Designing an antibody Fv against a Megamonas helix-turn-helix transcriptional regulator

Target sequence: MSRLQVFILAELNVAQAFKKVRGITVKELADRIPIKSPVDTVYRNIKILIDEGFVEKGIKVGKSDSYYITEAGIVALKKEKN

Starting Fv, with heavy (HC) and light (LC) chains each numbered sequentially: VH: QVQLQESGPGLVKPSETLSLTCTVSGGSISSSSYWWGWIRQPPGKGLEWIGSILSSRNTDYNPSLKSRVTISVDTSKNQFSLKMNSMTAADTAVYYCAREDDYYDYSRGYYITGPFAYWGQGTLVTVSS VL: QSALTQPPSVSGAPGQRVAISCTGSSADLSDSSSVHWYQQLPRTAPKLLIYGDDKRASGVPDRFSGSQSGTSASLVITGLQPEDEADYFCQSVPSGSNDVVFGTGTKVTVL

Computed backbone of the complex, before any changes:
Amino acid sequence: MSRLQVFILAELNVAQAFKKVRGITVKELADRIPIKSPVDTVYRNIKILIDEGFVEKGIKVGKSDSYYITEAGIVALKKEKN
Amino acid sequence: QVQLQESGPGLVKPSETLSLTCTVSGGSISSSSYWWGWIRQPPGKGLEWIGSILSSRNTDYNPSLKSRVTISVDTSKNQFSLKMNSMTAADTAVYYCAREDDYYDYSRGYYITGPFAYWGQGTLVTVSS
Amino acid sequence: QSALTQPPSVSGAPGQRVAISCTGSSADLSDSSSVHWYQQLPRTAPKLLIYGDDKRASGVPDRFSGSQSGTSASLVITGLQPEDEADYFCQSVPSGSNDVVFGTGTKVTVL
């Protein structure tokens, strides 16, 4: 996983975004992660994490999709932090 | 570009189960990053969302239909499917498959979601004895 | 049977302006939801026309515009052309769910 992908998973974990109804948006993620990244760069890496099964789309929040971390994503995050 | 095509029977008897398949070409359904939807339109009437699927574990249904609807995905065939039980004459409609897309709004700094950008041609399903 | 309310029909002469309203309950349409618009020509699938309240889809002429405020949204067609004769549907995606709500549809007739 890239450093940005680890920060995305870590922020989803800290925010307790563990299920569909607790998802957070790309813009909120981009504002909260410790690396400044453009919103579209964060979005592209979220799509990669979805393809890997570590993140899923949640409910709509405002005008946007939200995202949450899966159990597989939590396991992958723990391996990176060791 | 992504293209969608519905297939399945055009005639279903009352109380039987409808099964439709949407075949996707020019793109991959396996990414789990797009909502794939079923929408129907009774003749001369408006559009009704039936449900959408992201993955086998992430499906949303119209609350009024969810008791008799199942949407599934087959990534090996690049297809997703609709099963609707207990068909009645009121279920006679053109059935569409479609994909939701996300759009970045540079002026507002976020992604807009929810529009169905790609549609199949539709298939008429008639419920008749 | 949640649906957004649209006028059944509107008409105008070539070159005129027509407006199509789309209204709903606050649960179905608010400042916190996106509104999308579709054009459906006779015997064809719907085509995305406006997304995110006011953004034109690729290839859509600038005579089509959208807006949203409160529980109401509007599609405006200026410089009405004969090929604009079609059915138009609004769609909302309410915040707090993944439910999709369509409008009742409006037939635009070019006189």

Nothing here is measured in a lab: all structures are computed, and each effect is judged from the predicted interface.

Mutant 1. The mutations are HC Tyr34Asp, HC Thr113His and LC Asn98Leu. HC Tyr34 grazes target Lys47 and Lys57, HC Thr113 hydrogen-bonds to target Asp65 and the Lys63 backbone, and LC Asn98 to target Gly58 and Lys60. Computed binding goes down against the starting design, which remains the parent. No reliable pose emerges; lost polar contacts may be responsible.

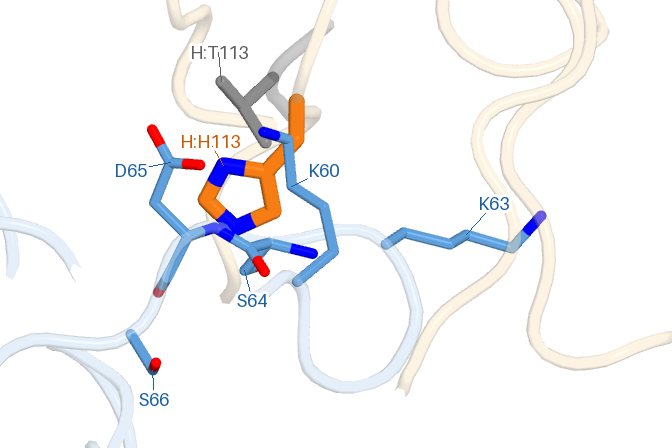
HC Thr113His overlaid on the parent's pose near target Lys60, Lys63 and Asp65, with the old side chain gray, the new one orange and the target blue. The close-ups each come from a single predicted structure, whose polar contacts are dashed; the text follows the consensus of the predictions, so the two can differ.

Mutant 2. This combines HC Ser31Asn, HC Leu54Phe and LC Asp53Glu. HC Ser31 brushes target Ile50 and Asp51, HC Leu54 lies against target Lys57, and LC Asp53 forms a salt bridge with target Lys63. The set is predicted to strengthen binding and becomes the parent. HC Asn31 makes no lasting contact, HC Phe54 spans target Ile50, Glu56 and Lys57, and LC Glu53 adds packing to the salt bridge. Both larger contacting side chains plausibly help.

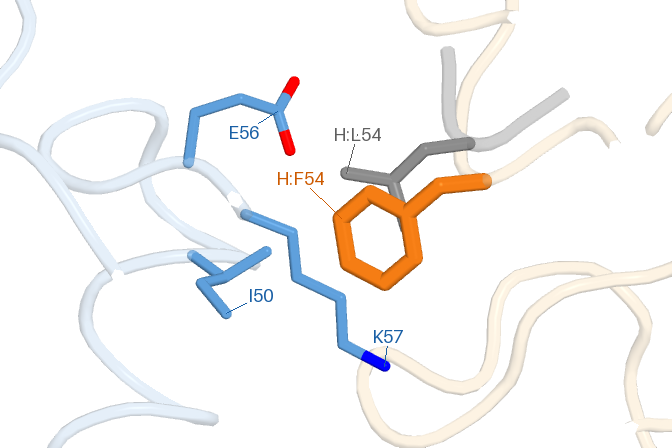
HC Leu54Phe with target Ile50, Glu56 and Lys57.

Mutant 3. Next come HC Asn58Thr, HC Gly114Val and LC Asp31Gln. HC Asn58 hydrogen-bonds to target Lys20 and the Lys57 backbone, HC Gly114 has no stable contact, and LC Asp31 bonds through its backbone to target Lys63. Computed binding falls sharply, and the parent stays. The pose is uncertain. Threonine may be too short to replace the amide, or valine may strain CDR-H3.

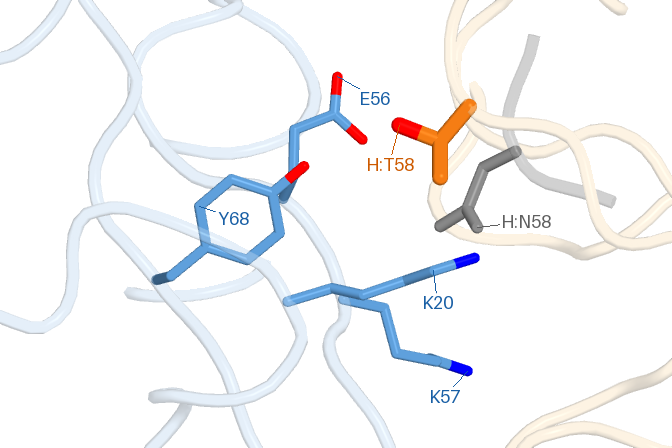
HC Asn58Thr with target Lys20, Glu56 and Lys57.

Mutant 4. HC Ser33Phe, HC Tyr111His and LC Ser34Arg are made together. HC Ser33 hydrogen-bonds to target Lys47 and Lys57, HC Tyr111 rests on target Val39 and Tyr43, and LC Ser34 bonds to the target Lys63 backbone. They are predicted to weaken binding greatly and are dropped. With no dependable pose, repulsion between arginine and target Lys63 is just one possible cause.

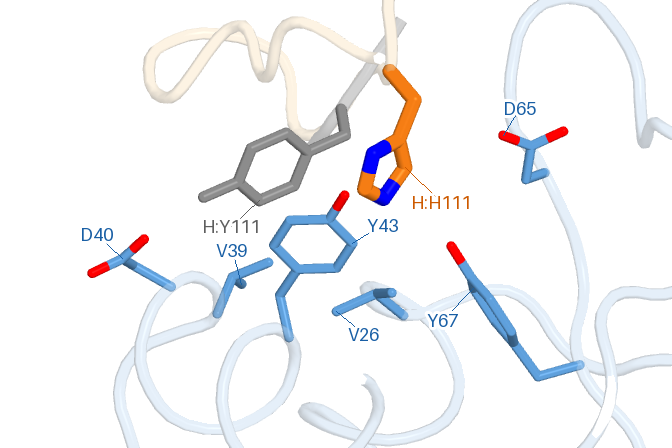
HC Tyr111His with target Val39, Asp40 and Tyr43.

Mutant 5. HC Thr113Val alone alters a CDR-H3 residue nestled against target Lys60, Ser64 and Asp65, with a backbone bond to Lys63. Computed binding drops steeply, so threonine stays. The complex cannot be placed with confidence. Valine has nearly the same shape but no hydroxyl, suggesting that this polar pocket needs a small hydrogen-bonding group.

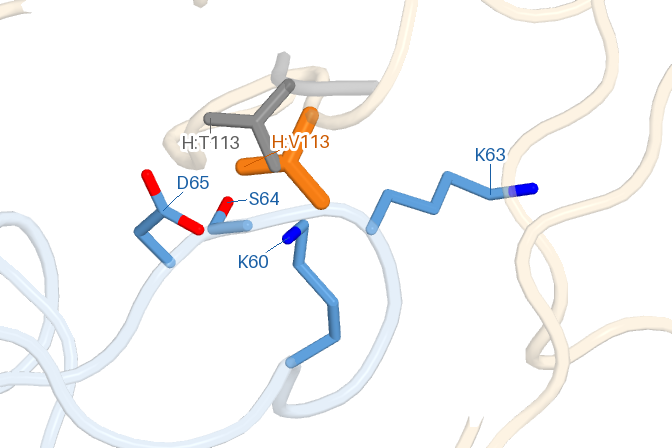
HC Thr113Val overlaid on the parent's pose near target Lys60, Ser64 and Asp65.

Mutant 6. HC Trp35Ser replaces a CDR-H1 ring that leans on target Lys57. Computed binding goes up substantially, making this the parent. The serine hydrogen-bonds to that lysine, and HC Ser32 gains a backbone bond to target Lys47, though HC Ser33 and Ser55 each lose a bond. The lysine's charged tip probably suits a small polar partner better than a bulky ring.

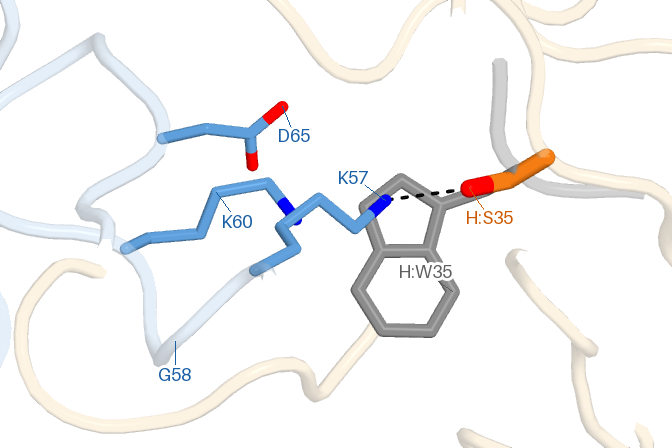
HC Trp35Ser with target Lys57, Gly58 and Lys60.

Mutant 7. The mutations are HC Phe54Gln, LC Pro94Gly and LC Ser95Asn. HC Phe54 covers target Ile50, Glu56 and Lys57, LC Pro94 skims target Lys60, and LC Ser95 bonds to the target Gly62 backbone. A large loss of predicted binding leaves the parent in place. HC Gln54 retains only target Lys57, and both LC positions lose steady contact. Reduced packing and a looser CDR-L3 could each contribute.

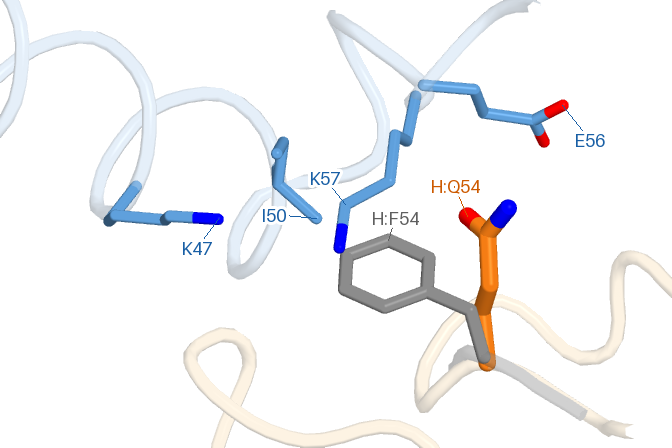
HC Phe54Gln with target Ile50, Glu56 and Lys57.

Mutant 8. HC Phe54Ile changes the same ring, alongside LC Ser33Gly and LC Glu53Asn, which replace a backbone hydrogen-bond partner and a salt-bridge partner of target Lys63. This set is predicted to weaken binding markedly and is discarded. Both LC residues now only graze the target. HC Ile54, like leucine and glutamine, packs only against target Lys57, hinting that reach matters beyond hydrophobicity.

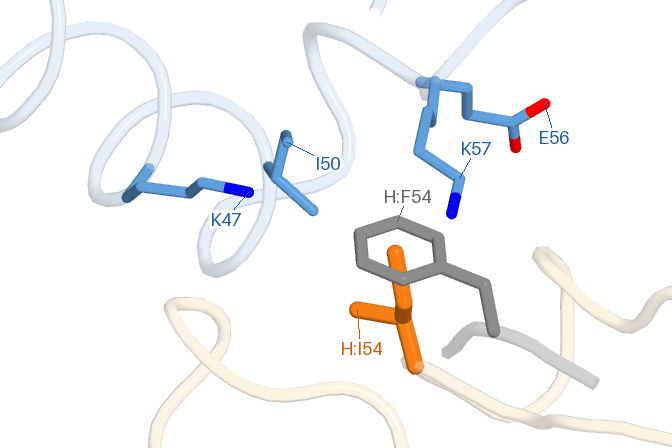
HC Phe54Ile with target Ile50, Glu56 and Lys57.

Mutant 9. HC Ser32His changes a residue that touches target Ile50 and hydrogen-bonds to target Lys47 and Asp51. Computed binding is essentially unchanged, and the parent is kept. Histidine preserves all three contacts, so this spot beside the target helix apparently tolerates a larger polar group.

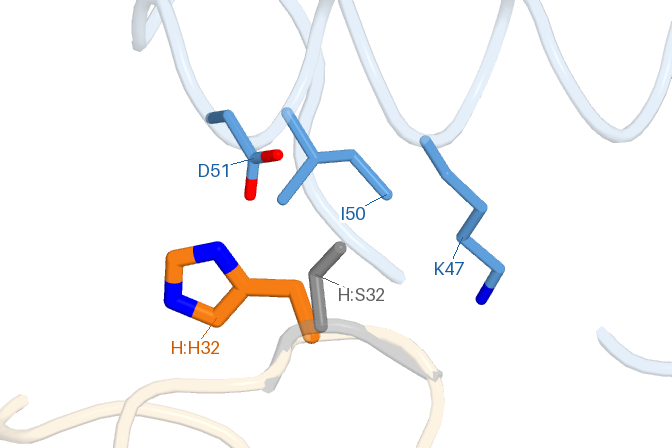
HC Ser32His with target Lys47, Ile50 and Asp51.

Mutant 10. Here the mutations are HC Ser55Tyr, HC Tyr111Ile and LC Pro94Trp. HC Ser55 and LC Pro94 lightly touch target Glu56 and Lys60, respectively, while HC Tyr111 lies across target Val39, Asp40 and Tyr43. Computed binding goes far down, and none is retained. No trustworthy pose results. Isoleucine may cover the helix poorly, or the new rings may crowd the interface.

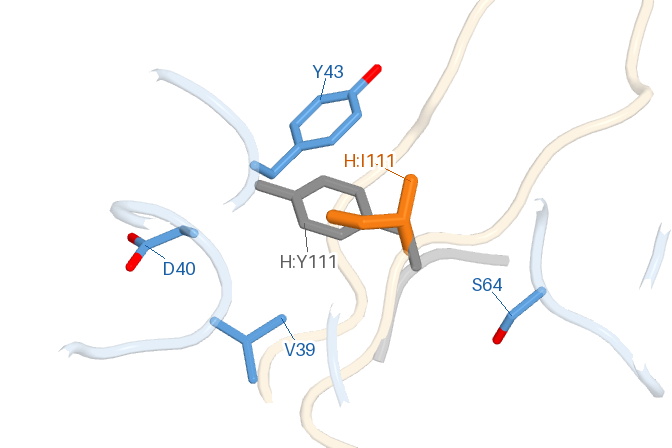
HC Tyr111Ile with target Val39, Asp40 and Tyr43.

Mutant 11. HC Gly109Gln accompanies LC Ser33Thr and LC Ser34Asp. HC Gly109 brushes target Lys27 and Val39; LC Ser33 makes a backbone bond to target Lys63, which LC Ser34 only grazes. The trio is predicted to strengthen binding and becomes the parent. HC Gln109 and LC Thr33 make marginal contact, but LC Asp34 packs against target Lys63 and forms a salt bridge. This charge pairing is a likely contributor, although HC Thr113 also gains hydrogen bonds to target Lys60 as HC Glu100 loses its salt bridge there.

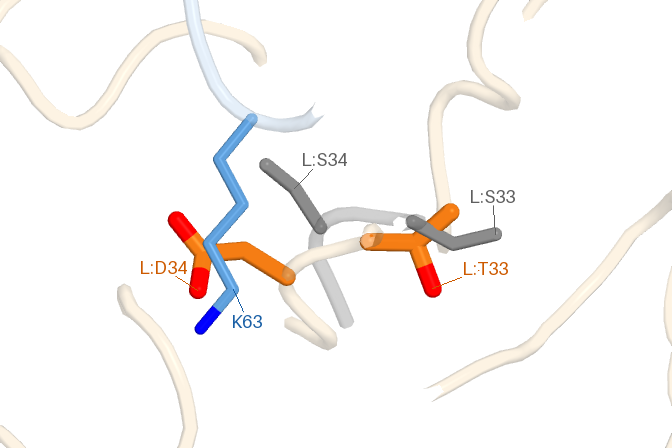
LC Ser34Asp and LC Ser33Thr with target Lys63.

Mutant 12. This carries HC Asn58Lys, HC Tyr110Trp and LC Ser32Trp. HC Asn58 hydrogen-bonds to target Lys20, Glu56 and Lys57, HC Tyr110 rests against target Lys63, and LC Ser32 skims target Gly62 and Lys63. Predicted binding is much weaker, so the parent stands. HC Lys58 keeps only packing against target Glu56, and HC Trp110 leaves target Lys63, where LC Trp32 gains a backbone bond. Losing the amide's hydrogen bonds probably hurts, as it may with threonine.

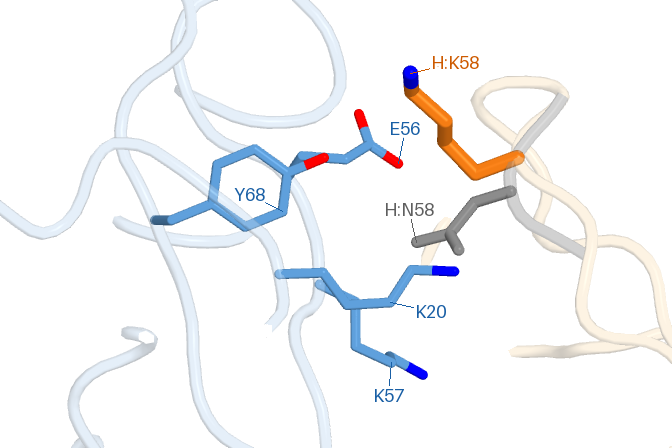
HC Asn58Lys with target Lys20, Glu56 and Lys57.

Mutant 13. All three mutations are in the LC: Thr33Ser, Ser95Arg and Ser97Arg. LC Thr33 grazes target Lys63, while the CDR-L3 serines hydrogen-bond to the backbone of target Gly62 and Lys60. Computed binding plunges, and the parent is unchanged. No convincing pose is found; two long cations probably fit poorly against this lysine-rich stretch.

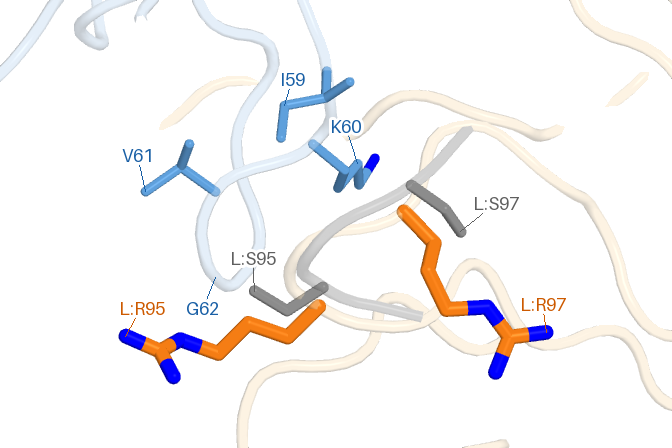
LC Ser95Arg and LC Ser97Arg overlaid on the parent's pose near target Ile59, Lys60, Val61 and Gly62.

Mutant 14. The mutations are HC Ser32Arg, HC Thr59Asn and LC Asp34Tyr. HC Ser32 contacts target Lys47, Ile50 and Asp51, HC Thr59 makes a backbone bond to target Lys20, and LC Asp34 pairs with target Lys63. They are predicted to weaken binding severely and are set aside. HC Asn59 keeps its bond. Unlike histidine, HC Arg32 gives up the helix hydrogen bonds, pairing instead with target Glu56, and LC Tyr34 packs without a salt bridge. Either loss could matter.

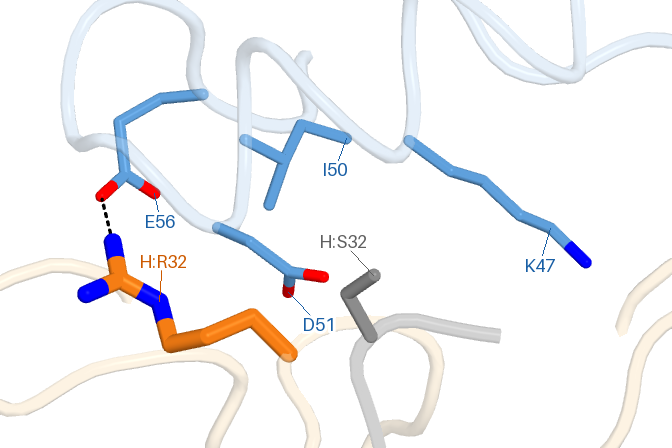
HC Ser32Arg with target Lys47, Ile50, Asp51 and Glu56.

Mutant 15. HC Asp102Trp comes with HC Thr113Glu and LC Asp31Tyr. HC Asp102 bonds to target Tyr43 and pairs with Lys47, HC Thr113 hydrogen-bonds to target Lys60 and Asp65, and LC Asp31 brushes target Lys63. Computed binding goes down heavily, and the parent stays. The pose is unreliable. Tryptophan removes a salt bridge, and glutamate may be too long and too negative beside target Asp65.

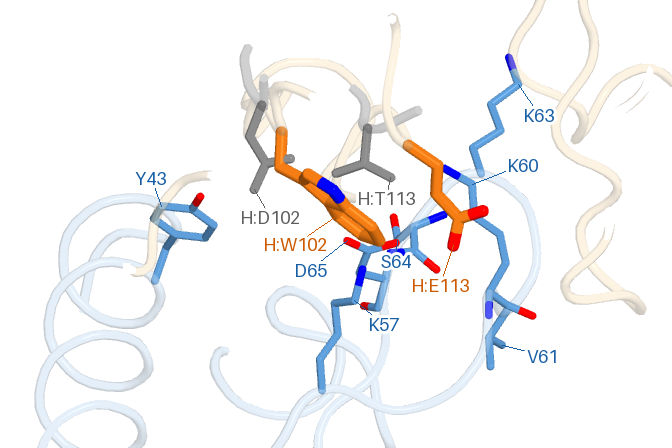
HC Asp102Trp and HC Thr113Glu overlaid on the parent's pose near target Tyr43, Lys60 and Asp65.

The best design is mutant 11, with a confidently modelled interface and far stronger predicted binding than the start. It carries HC Ser31Asn, Trp35Ser, Leu54Phe and Gly109Gln, plus LC Ser33Thr, Ser34Asp and Asp53Glu.

Final sequence: VH: QVQLQESGPGLVKPSETLSLTCTVSGGSISNSSYSWGWIRQPPGKGLEWIGSIFSSRNTDYNPSLKSRVTISVDTSKNQFSLKMNSMTAADTAVYYCAREDDYYDYSRQYYITGPFAYWGQGTLVTVSS VL: QSALTQPPSVSGAPGQRVAISCTGSSADLSDSTDVHWYQQLPRTAPKLLIYGEDKRASGVPDRFSGSQSGTSASLVITGLQPEDEADYFCQSVPSGSNDVVFGTGTKVTVL

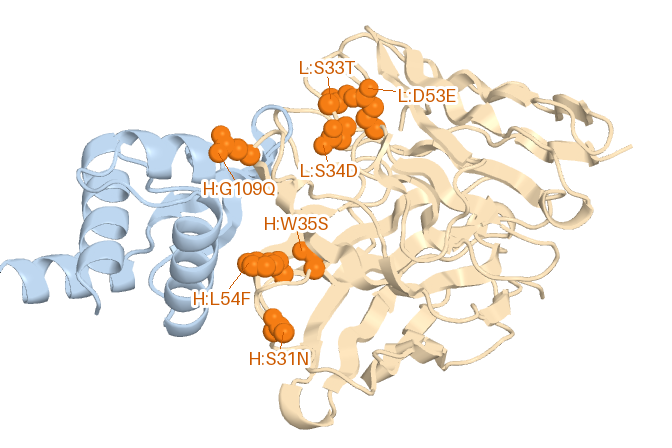
The final complex, with the target pale blue, the binder pale orange and side chains differing from the start as orange spheres.

Against this lysine-rich surface, the predictions favor small polar side chains at HC 35, facing target Lys57, and HC 113, between target Lys60 and Asp65. These two preferences rest on single mutations; most others are inferred from combinations and contacts. Acids at HC 60, HC 102 and LC 34 pair with target Lys20, Lys47 and Lys63, respectively. Phenylalanine at HC 54 covers target Ile50, Glu56 and Lys57, and tyrosines at HC 104 and 111 cover the helix around target Val39. Asparagine suits HC 58, serine or histidine suits HC 32, and a compact CDR-L3 hydrogen-bonds along the backbone of target Gly58 to Gly62.

The predictions argue against tryptophan at HC 35, replacing the HC Thr113 hydroxyl, shrinking HC Phe54, and adding positive charge or bulk beside the target's lysines.